Interviewer: How does a small helical binder grip a site made mostly of loops, where acidic side chains and exposed backbone lie among scattered hydrophobic groups? That is the problem on the FAS1 domain of MPB83, a cell surface glycolipoprotein of Mycobacterium bovis.

The target: QDPVATAASNNPMLSTLTSALSGKLNPDVNLVDTLNGGEYTVFAPTNAAFDKLPAATIDQLKTDAKLLSSILTYHVIAGQASPSRIDGTHQTLQGADLTVIGARDDLMVNNAGLVCGGVHTANATVYMIDTVL

The starting 82-residue minibinder: SLRREYEVLKRIAKRKGLSSADFKELLRAPYLVMQEVKTKKLPSTEDVLRELFEKHVKKMGLSEEMQKKLVKIFVEMLEELS

Here is the predicted structure of the unmutated complex.
Amino acid sequence: QDPVATAASNNPMLSTLTSALSGKLNPDVNLVDTLNGGEYTVFAPTNAAFDKLPAATIDQLKTDAKLLSSILTYHVIAGQASPSRIDGTHQTLQGADLTVIGARDDLMVNNAGLVCGGVHTANATVYMIDTVL
Amino acid sequence: SLRREYEVLKRIAKRKGLSSADFKELLRAPYLVMQEVKTKKLPSTEDVLRELFEKHVKKMGLSEEMQKKLVKIFVEMLEELS
């Protein structure tokens, strides 16, 4: 079973996220070792989720390392949480809280809807979401 | 916690025949409403919550008919929880 960043890189729906995590979108931002090196729950926006962002926003992430790091770490909480335990308010690695409500296929992370959830990797539980948080 | 609101919305949406896709769109706005109430320190009265919900739903690119349907579902939930 692969660590989370490797598993994400093998998922064609997560290619933009993988580029953002690995330094391909912004060379000053690489979180691969951080995300592979701990126990996490990761809310992974799909390529379609990134497509909803304005092109100007994507361009900004290519040069603004602080913004990109803040956005990426906001998608991560410490510890692995199953669907039965993920509901509620959680502090992210970025520091601010996010809110998970609903059950099973109706899970919402803030205003983002679940695409696919509870996918296990070697070190993390991944919830694919339809909106960048 | 929005658990109680979620469960009431789900029941009303099912009764009104809302598709799973449209229900997902319905669920996007309550979080945004509550965030705006919190950040702007607004009263959480029915009129304020309805106006905020209407504002956020307008941004979703849904038909006017669907927007009105979602607002009615949200207001019904507010009335049930009051």

Designer: Every structure and binding effect here is computed rather than measured. Each variant is compared with the parent sequence, meaning the best design so far.

Interviewer: Does L2R+Y6T+L32Y favour binding or disfavour it?

Designer: It strongly disfavours predicted binding. In the parent, binder Leu2 rests on target Ile101, binder Tyr6 hydrogen-bonds to target Asp106, and binder Leu32 touches target Asn111. The variant has no reliable pose, so its contacts are unknown.

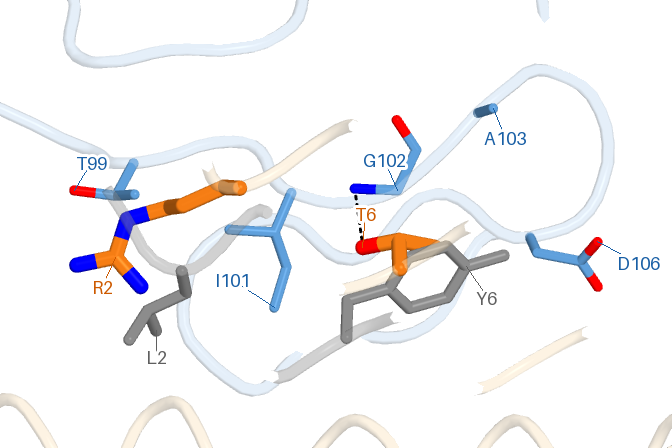
Y6T and L2R near target Ile101 and Asp106, with old side chains gray, new ones orange and target residues blue. Only one of the repeated predictions is pictured each time, with dashes for its possible hydrogen bonds; only those that persist from model to model count as bonds in the text.

Interviewer: Is K24F+R28Y+Y31N an upgrade?

Designer: No, a large predicted downgrade. On the binder's second helix, Lys24 and Arg28 form salt bridges with target Asp130, while binder Tyr31 hydrogen-bonds to target Asn110. Neutral rings cannot replace those charges, which may be why the docking becomes uncertain.

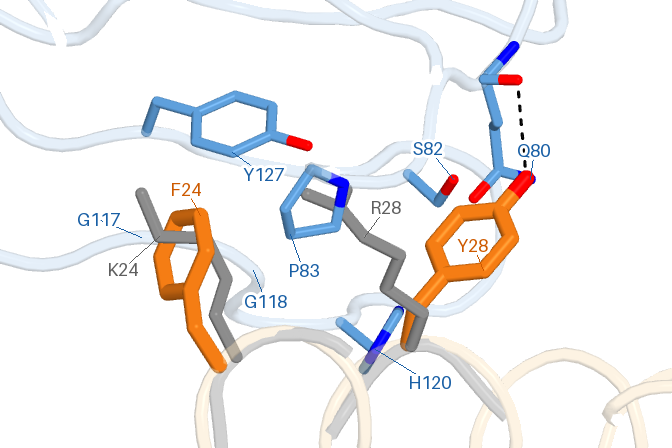
R28Y and K24F, with the parent overlaid on the variant's pose, near target Gln80, His120 and Tyr127.

Interviewer: Does Y6Q+L27W+L32S bind more tightly or more loosely than the parent sequence?

Designer: Far more loosely, the prediction says, with no dependable placement. Binder Leu27 normally lies against target Met108. Tryptophan may crowd that spot while glutamine and serine offer less packing surface, but these effects cannot be separated.

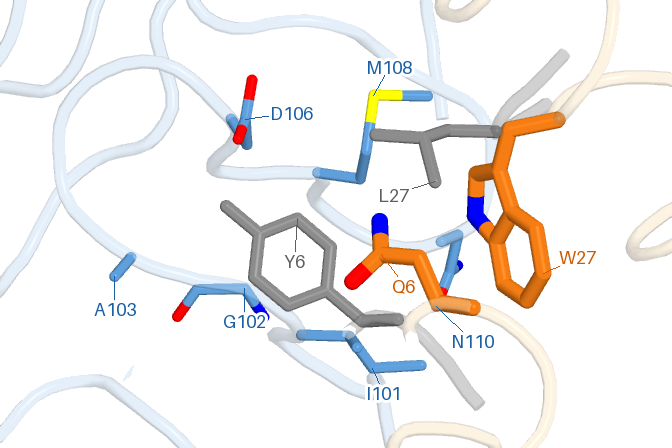
Y6Q and L27W near target Gly102, Asp106 and Met108.

Interviewer: Does K16R+L18V+E54I give better affinity?

Designer: No, poorer predicted affinity. None of the original residues holds a steady contact with the target, and the new pose is uncertain, so contacts don't explain the loss.

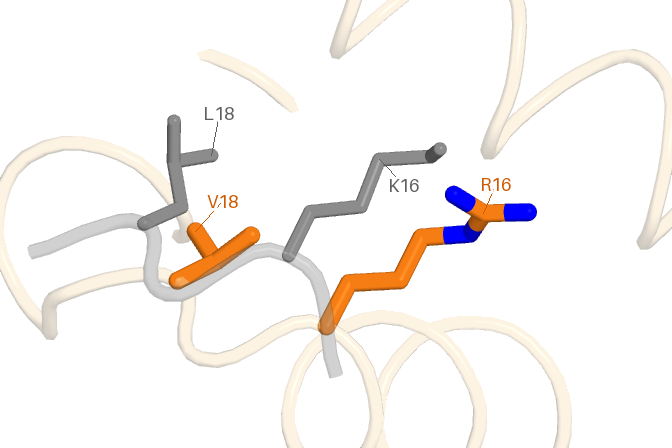
K16R and L18V, with no target residue close enough to draw.

Interviewer: What happens to affinity with K24R?

Designer: Predicted affinity holds about steady, so the edit isn't kept. Like lysine, arginine reaches target Asp130, Gly113 and the Leu114 backbone. It adds a hydrogen bond to the target's Asp105 backbone and packing against Met108. However, binder Arg3 loses its salt bridge to target Asp87, perhaps cancelling the gain.

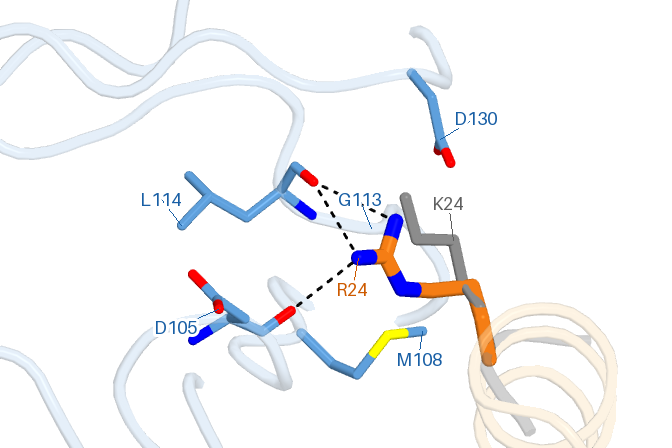
K24R among target Asp105, Met108, Gly113, Leu114 and Asp130.

Interviewer: Does L2W+K10S+Y31H favour binding or disfavour it?

Designer: It heavily disfavours modelled binding, and no clear pose emerges. Serine cannot keep binder Lys10's salt bridge to target Asp106, and histidine may not reach target Asn110 as tyrosine does. Any of the edits could be responsible.

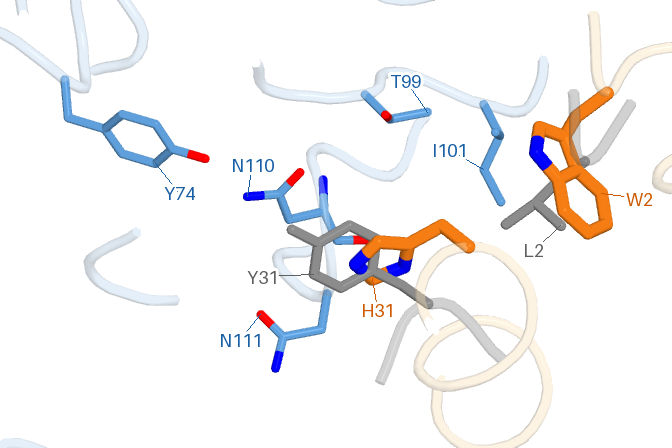
Y31H and L2W near target Ile101, Asn110 and Asn111.

Interviewer: Is R28N an upgrade?

Designer: No, a steep computed downgrade. Binder Arg28 pairs with target Asp130 and hydrogen-bonds to the target's Thr131 and Asn111 backbone. Asparagine, short and neutral, leaves the pose unresolved. That network apparently outweighs any repulsion between arginine and nearby target Lys52.

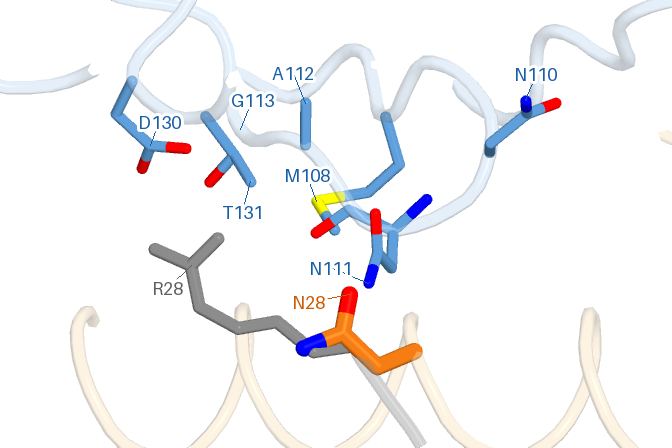
R28N near target Asn111, Asp130 and Thr131.

Interviewer: Does K24F+L27G+L32T bind more tightly or more loosely?

Designer: Much more loosely, by prediction, without a trustworthy pose. The binder gives up a charge facing target Asp130 and the side chain covering target Met108. Glycine may also weaken the helix.

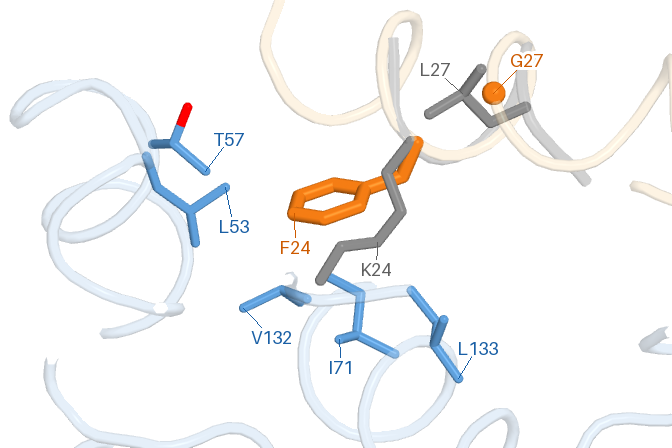
K24F and L27G, with the parent overlaid on the variant's pose, near target Leu53, Ile71 and Val132.

Interviewer: Does I12L give better affinity?

Designer: No, about equal predicted affinity, and the parent stays. Neither side chain at this first-helix position steadily touches the target. Binder Arg3 takes over from Leu2 against target Ile101, seemingly an even trade.

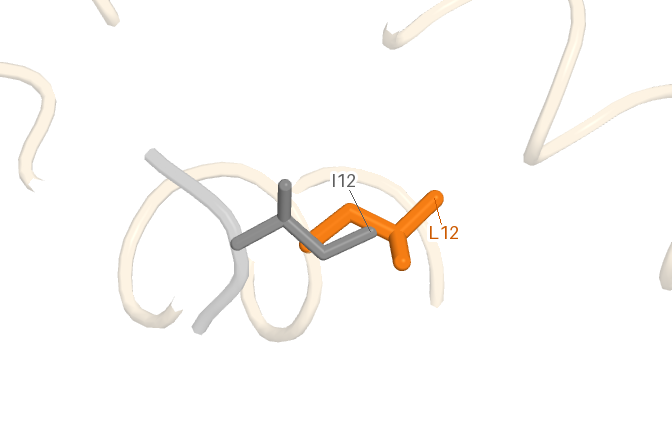
I12L, with no target residue within drawing range.

Interviewer: What happens to affinity with L27K+L32N+E64K?

Designer: Computed affinity holds roughly steady, so these aren't adopted. Packing gives way to hydrogen bonds, from binder Lys27 to the target's Asp106 backbone and from binder Asn32 to target Asn111. Binder position 64 stays out of contact. The pose shifts, bringing binder Arg3 to the backbone of target Pro83 and Ser84, while binder Tyr6 and Phe23 stop pressing on target Asp106. Gains and losses appear to balance.

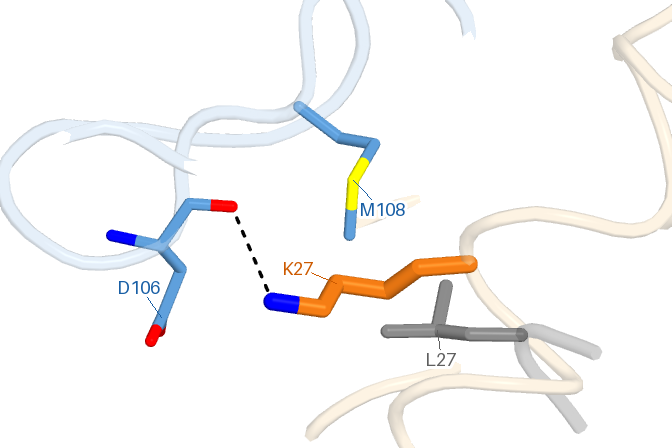
L27K, with the parent overlaid on the variant's pose, near target Asp106 and Met108.

Interviewer: Does F23L+K24Q+S44P favour binding or disfavour it?

Designer: It sharply disfavours predicted binding, leaving the placement in doubt. The binder loses the ring that lies against target Asp106, and glutamine cannot form a salt bridge with target Asp130. Proline might also reshape a binder loop.

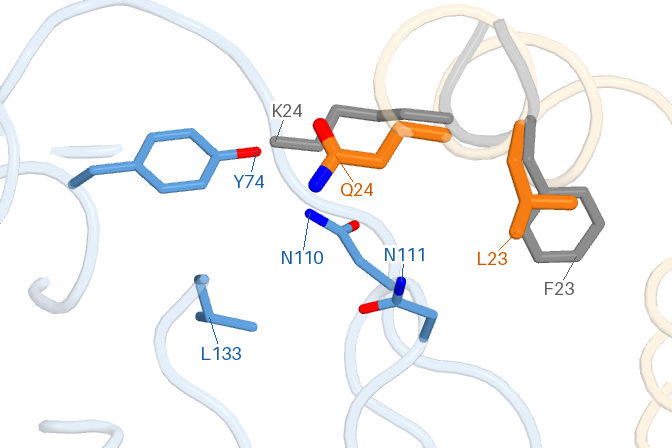
K24Q and F23L, with the parent overlaid on the variant's pose, near target Tyr74, Asn110 and Asn111.

Interviewer: Is L2I+Y31L+L32H an upgrade?

Designer: No, a major predicted downgrade, with no settled pose. Leucine lacks the hydroxyl and ring with which binder Tyr31 meets target Asn110 and Asn111. That is a plausible cause, though the other edits also replace contacting residues.

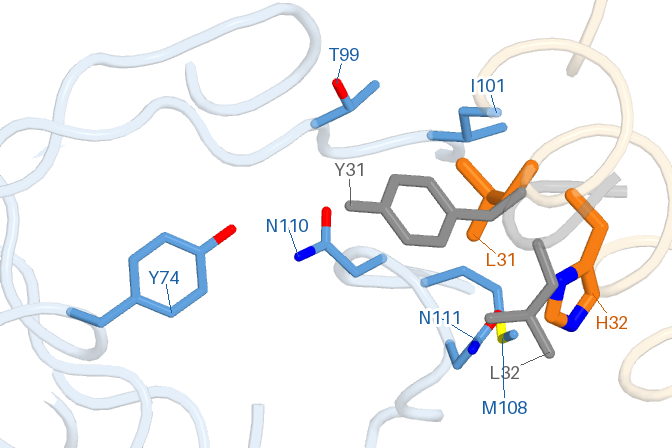
Y31L and L32H near target Met108, Asn110 and Asn111.

Interviewer: Does K24Y bind more tightly or more loosely?

Designer: Far more loosely in the model, which cannot place it reliably. Since arginine is tolerated here and tyrosine isn't, I infer that the spot beside target Asp130 and the Leu114 backbone needs a flexible, positively charged donor.

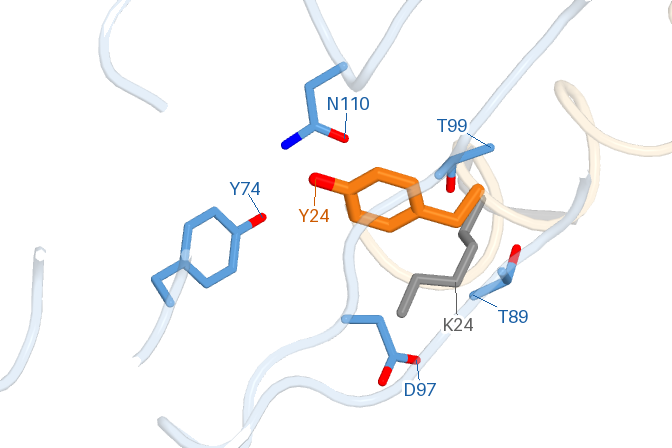
K24Y, with the parent overlaid on the variant's pose, near target Tyr74, Asp97 and Asn110.

Interviewer: Does Y6K+R28T+Y31H give better affinity?

Designer: No, much poorer expected affinity, and no credible pose. Losing binder Arg28's network around target Asp130 may be enough, as R28N suggests. The tyrosines bonding to target Asp106 and Asn110 are gone too.

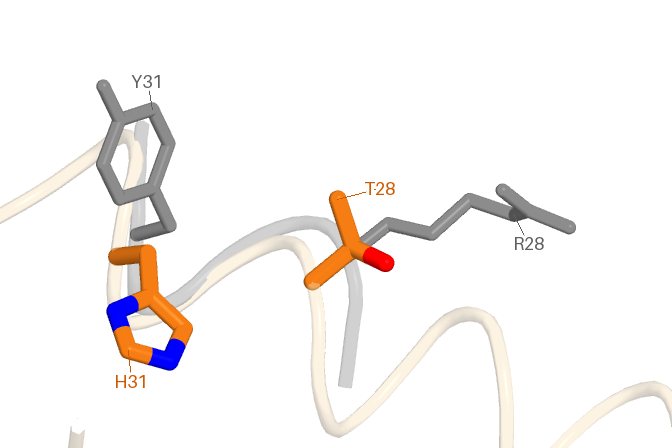
R28T and Y31H, with the parent overlaid on the variant's pose and no target residue close enough to draw.

Interviewer: What happens to affinity with L2Y+F23H+Y31Q?

Designer: Predicted affinity falls a long way. The original side chains lie against target Ile101, Asp106 and Asn110, respectively. More polar replacements may pack less well, but the pose is too uncertain to tell.

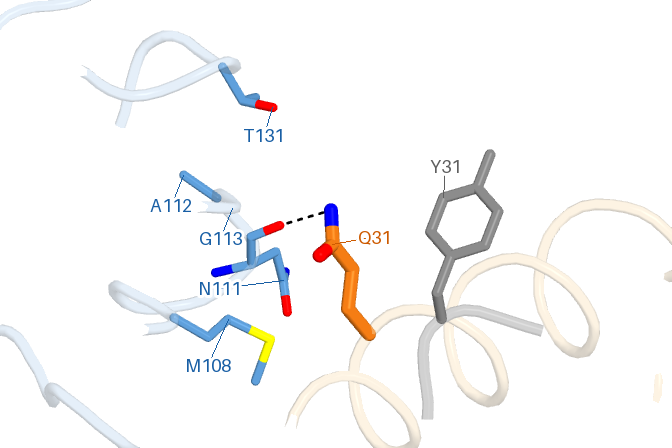
Y31Q, with the parent overlaid on the variant's pose, near target Met108, Asn111 and Thr131.

Interviewer: Does S20K+K24R+K69T favour binding or disfavour it?

Designer: It favours predicted binding, and this variant becomes the parent sequence. Binder Ser20 has no steady partner, whereas lysine there forms a salt bridge with target Asp105. Binder Arg24 again adds contacts with the target's Asp105 backbone and Met108, while binder Thr69 makes none. K24R alone is about neutral, so the new salt bridge is a likely contributor, though no variant isolates it.

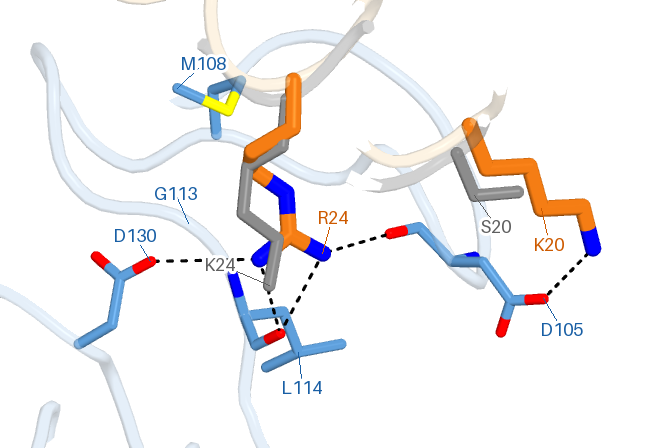
K24R and S20K near target Asp105, Met108 and Asp130.

Interviewer: Is L27V an upgrade?

Designer: No, a severe predicted downgrade, with the pose undetermined. Valine is shorter than leucine and less suited to helices, so it may fail to reach target Met108. Lysine is tolerated here alongside other edits, suggesting that reach matters more than hydrophobicity alone.

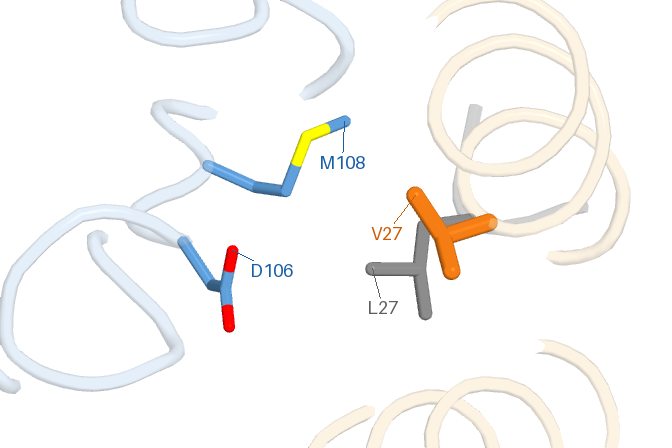
L27V beside target Asp106 and Met108.

Interviewer: Does L70N bind more tightly or more loosely?

Designer: More tightly, as computed, so it is carried forward. Neither residue at this fourth-helix position has a steady target contact, and binder Lys10 loses its salt bridge to target Asp106. The contacts don't account for the gain.

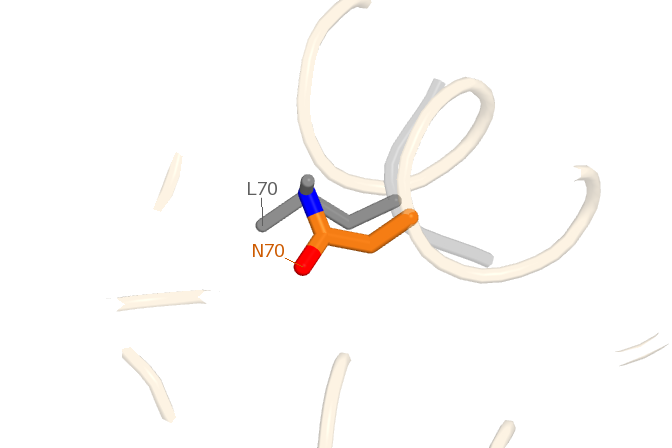
L70N, with no target residue near enough to show.

Interviewer: Does S1D+Q35E+E54I give better affinity?

Designer: Yes, better predicted affinity, and all three are kept. None engages the target directly. Binder Arg28 regains the hydrogen bond to target Thr131 seen in the starting design, so the effect may be indirect. E54I also appears in a losing variant and cannot be credited by itself.

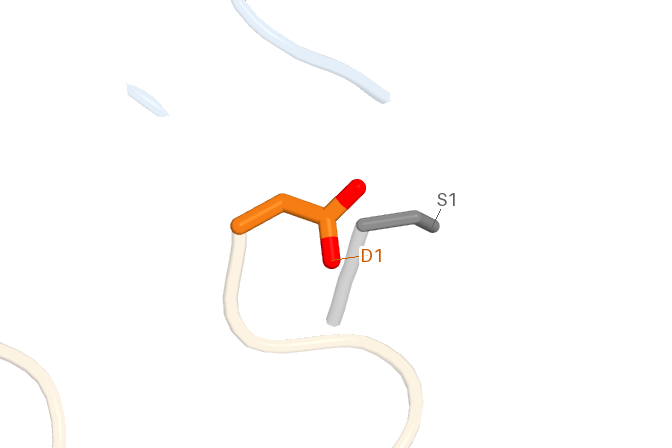
S1D, with no target residue within drawing range.

Interviewer: Which design is best overall?

Designer: The one carrying S1D+S20K+K24R+Q35E+E54I+K69T+L70N. It has a confidently modelled interface and is predicted to bind far better than the start.

Its sequence: DLRREYEVLKRIAKRKGLSKADFRELLRAPYLVMEEVKTKKLPSTEDVLRELFIKHVKKMGLSEEMQKTNVKIFVEMLEELS

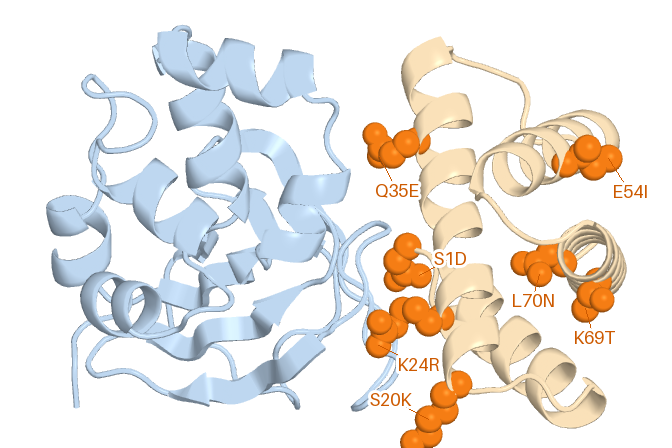
The whole final complex, with the target pale blue, the binder pale orange and side chains that differ from the start as orange spheres.

Interviewer: What does this target want from a binder?

Designer: The predictions favour long, positive side chains along the binder's second helix: Lys20 facing target Asp105, and arginine or lysine at 24 joining Arg28 at target Asp130. They also favour leucine's reach at binder position 27, against target Met108.

Around that centre, the best design keeps binder Tyr6 and Phe23 on target Asp106, binder Tyr31 and Leu32 on target Asn110 and Asn111, and binder Leu2 and Arg3 on target Ile101 and Asp87, although none is tested alone. Binder Lys10's salt bridge seems dispensable. The predictions argue against neutral or aromatic replacements at binder positions 24 and 28, a shortened side chain at 27, and, in most cases, changing several contacting residues at once.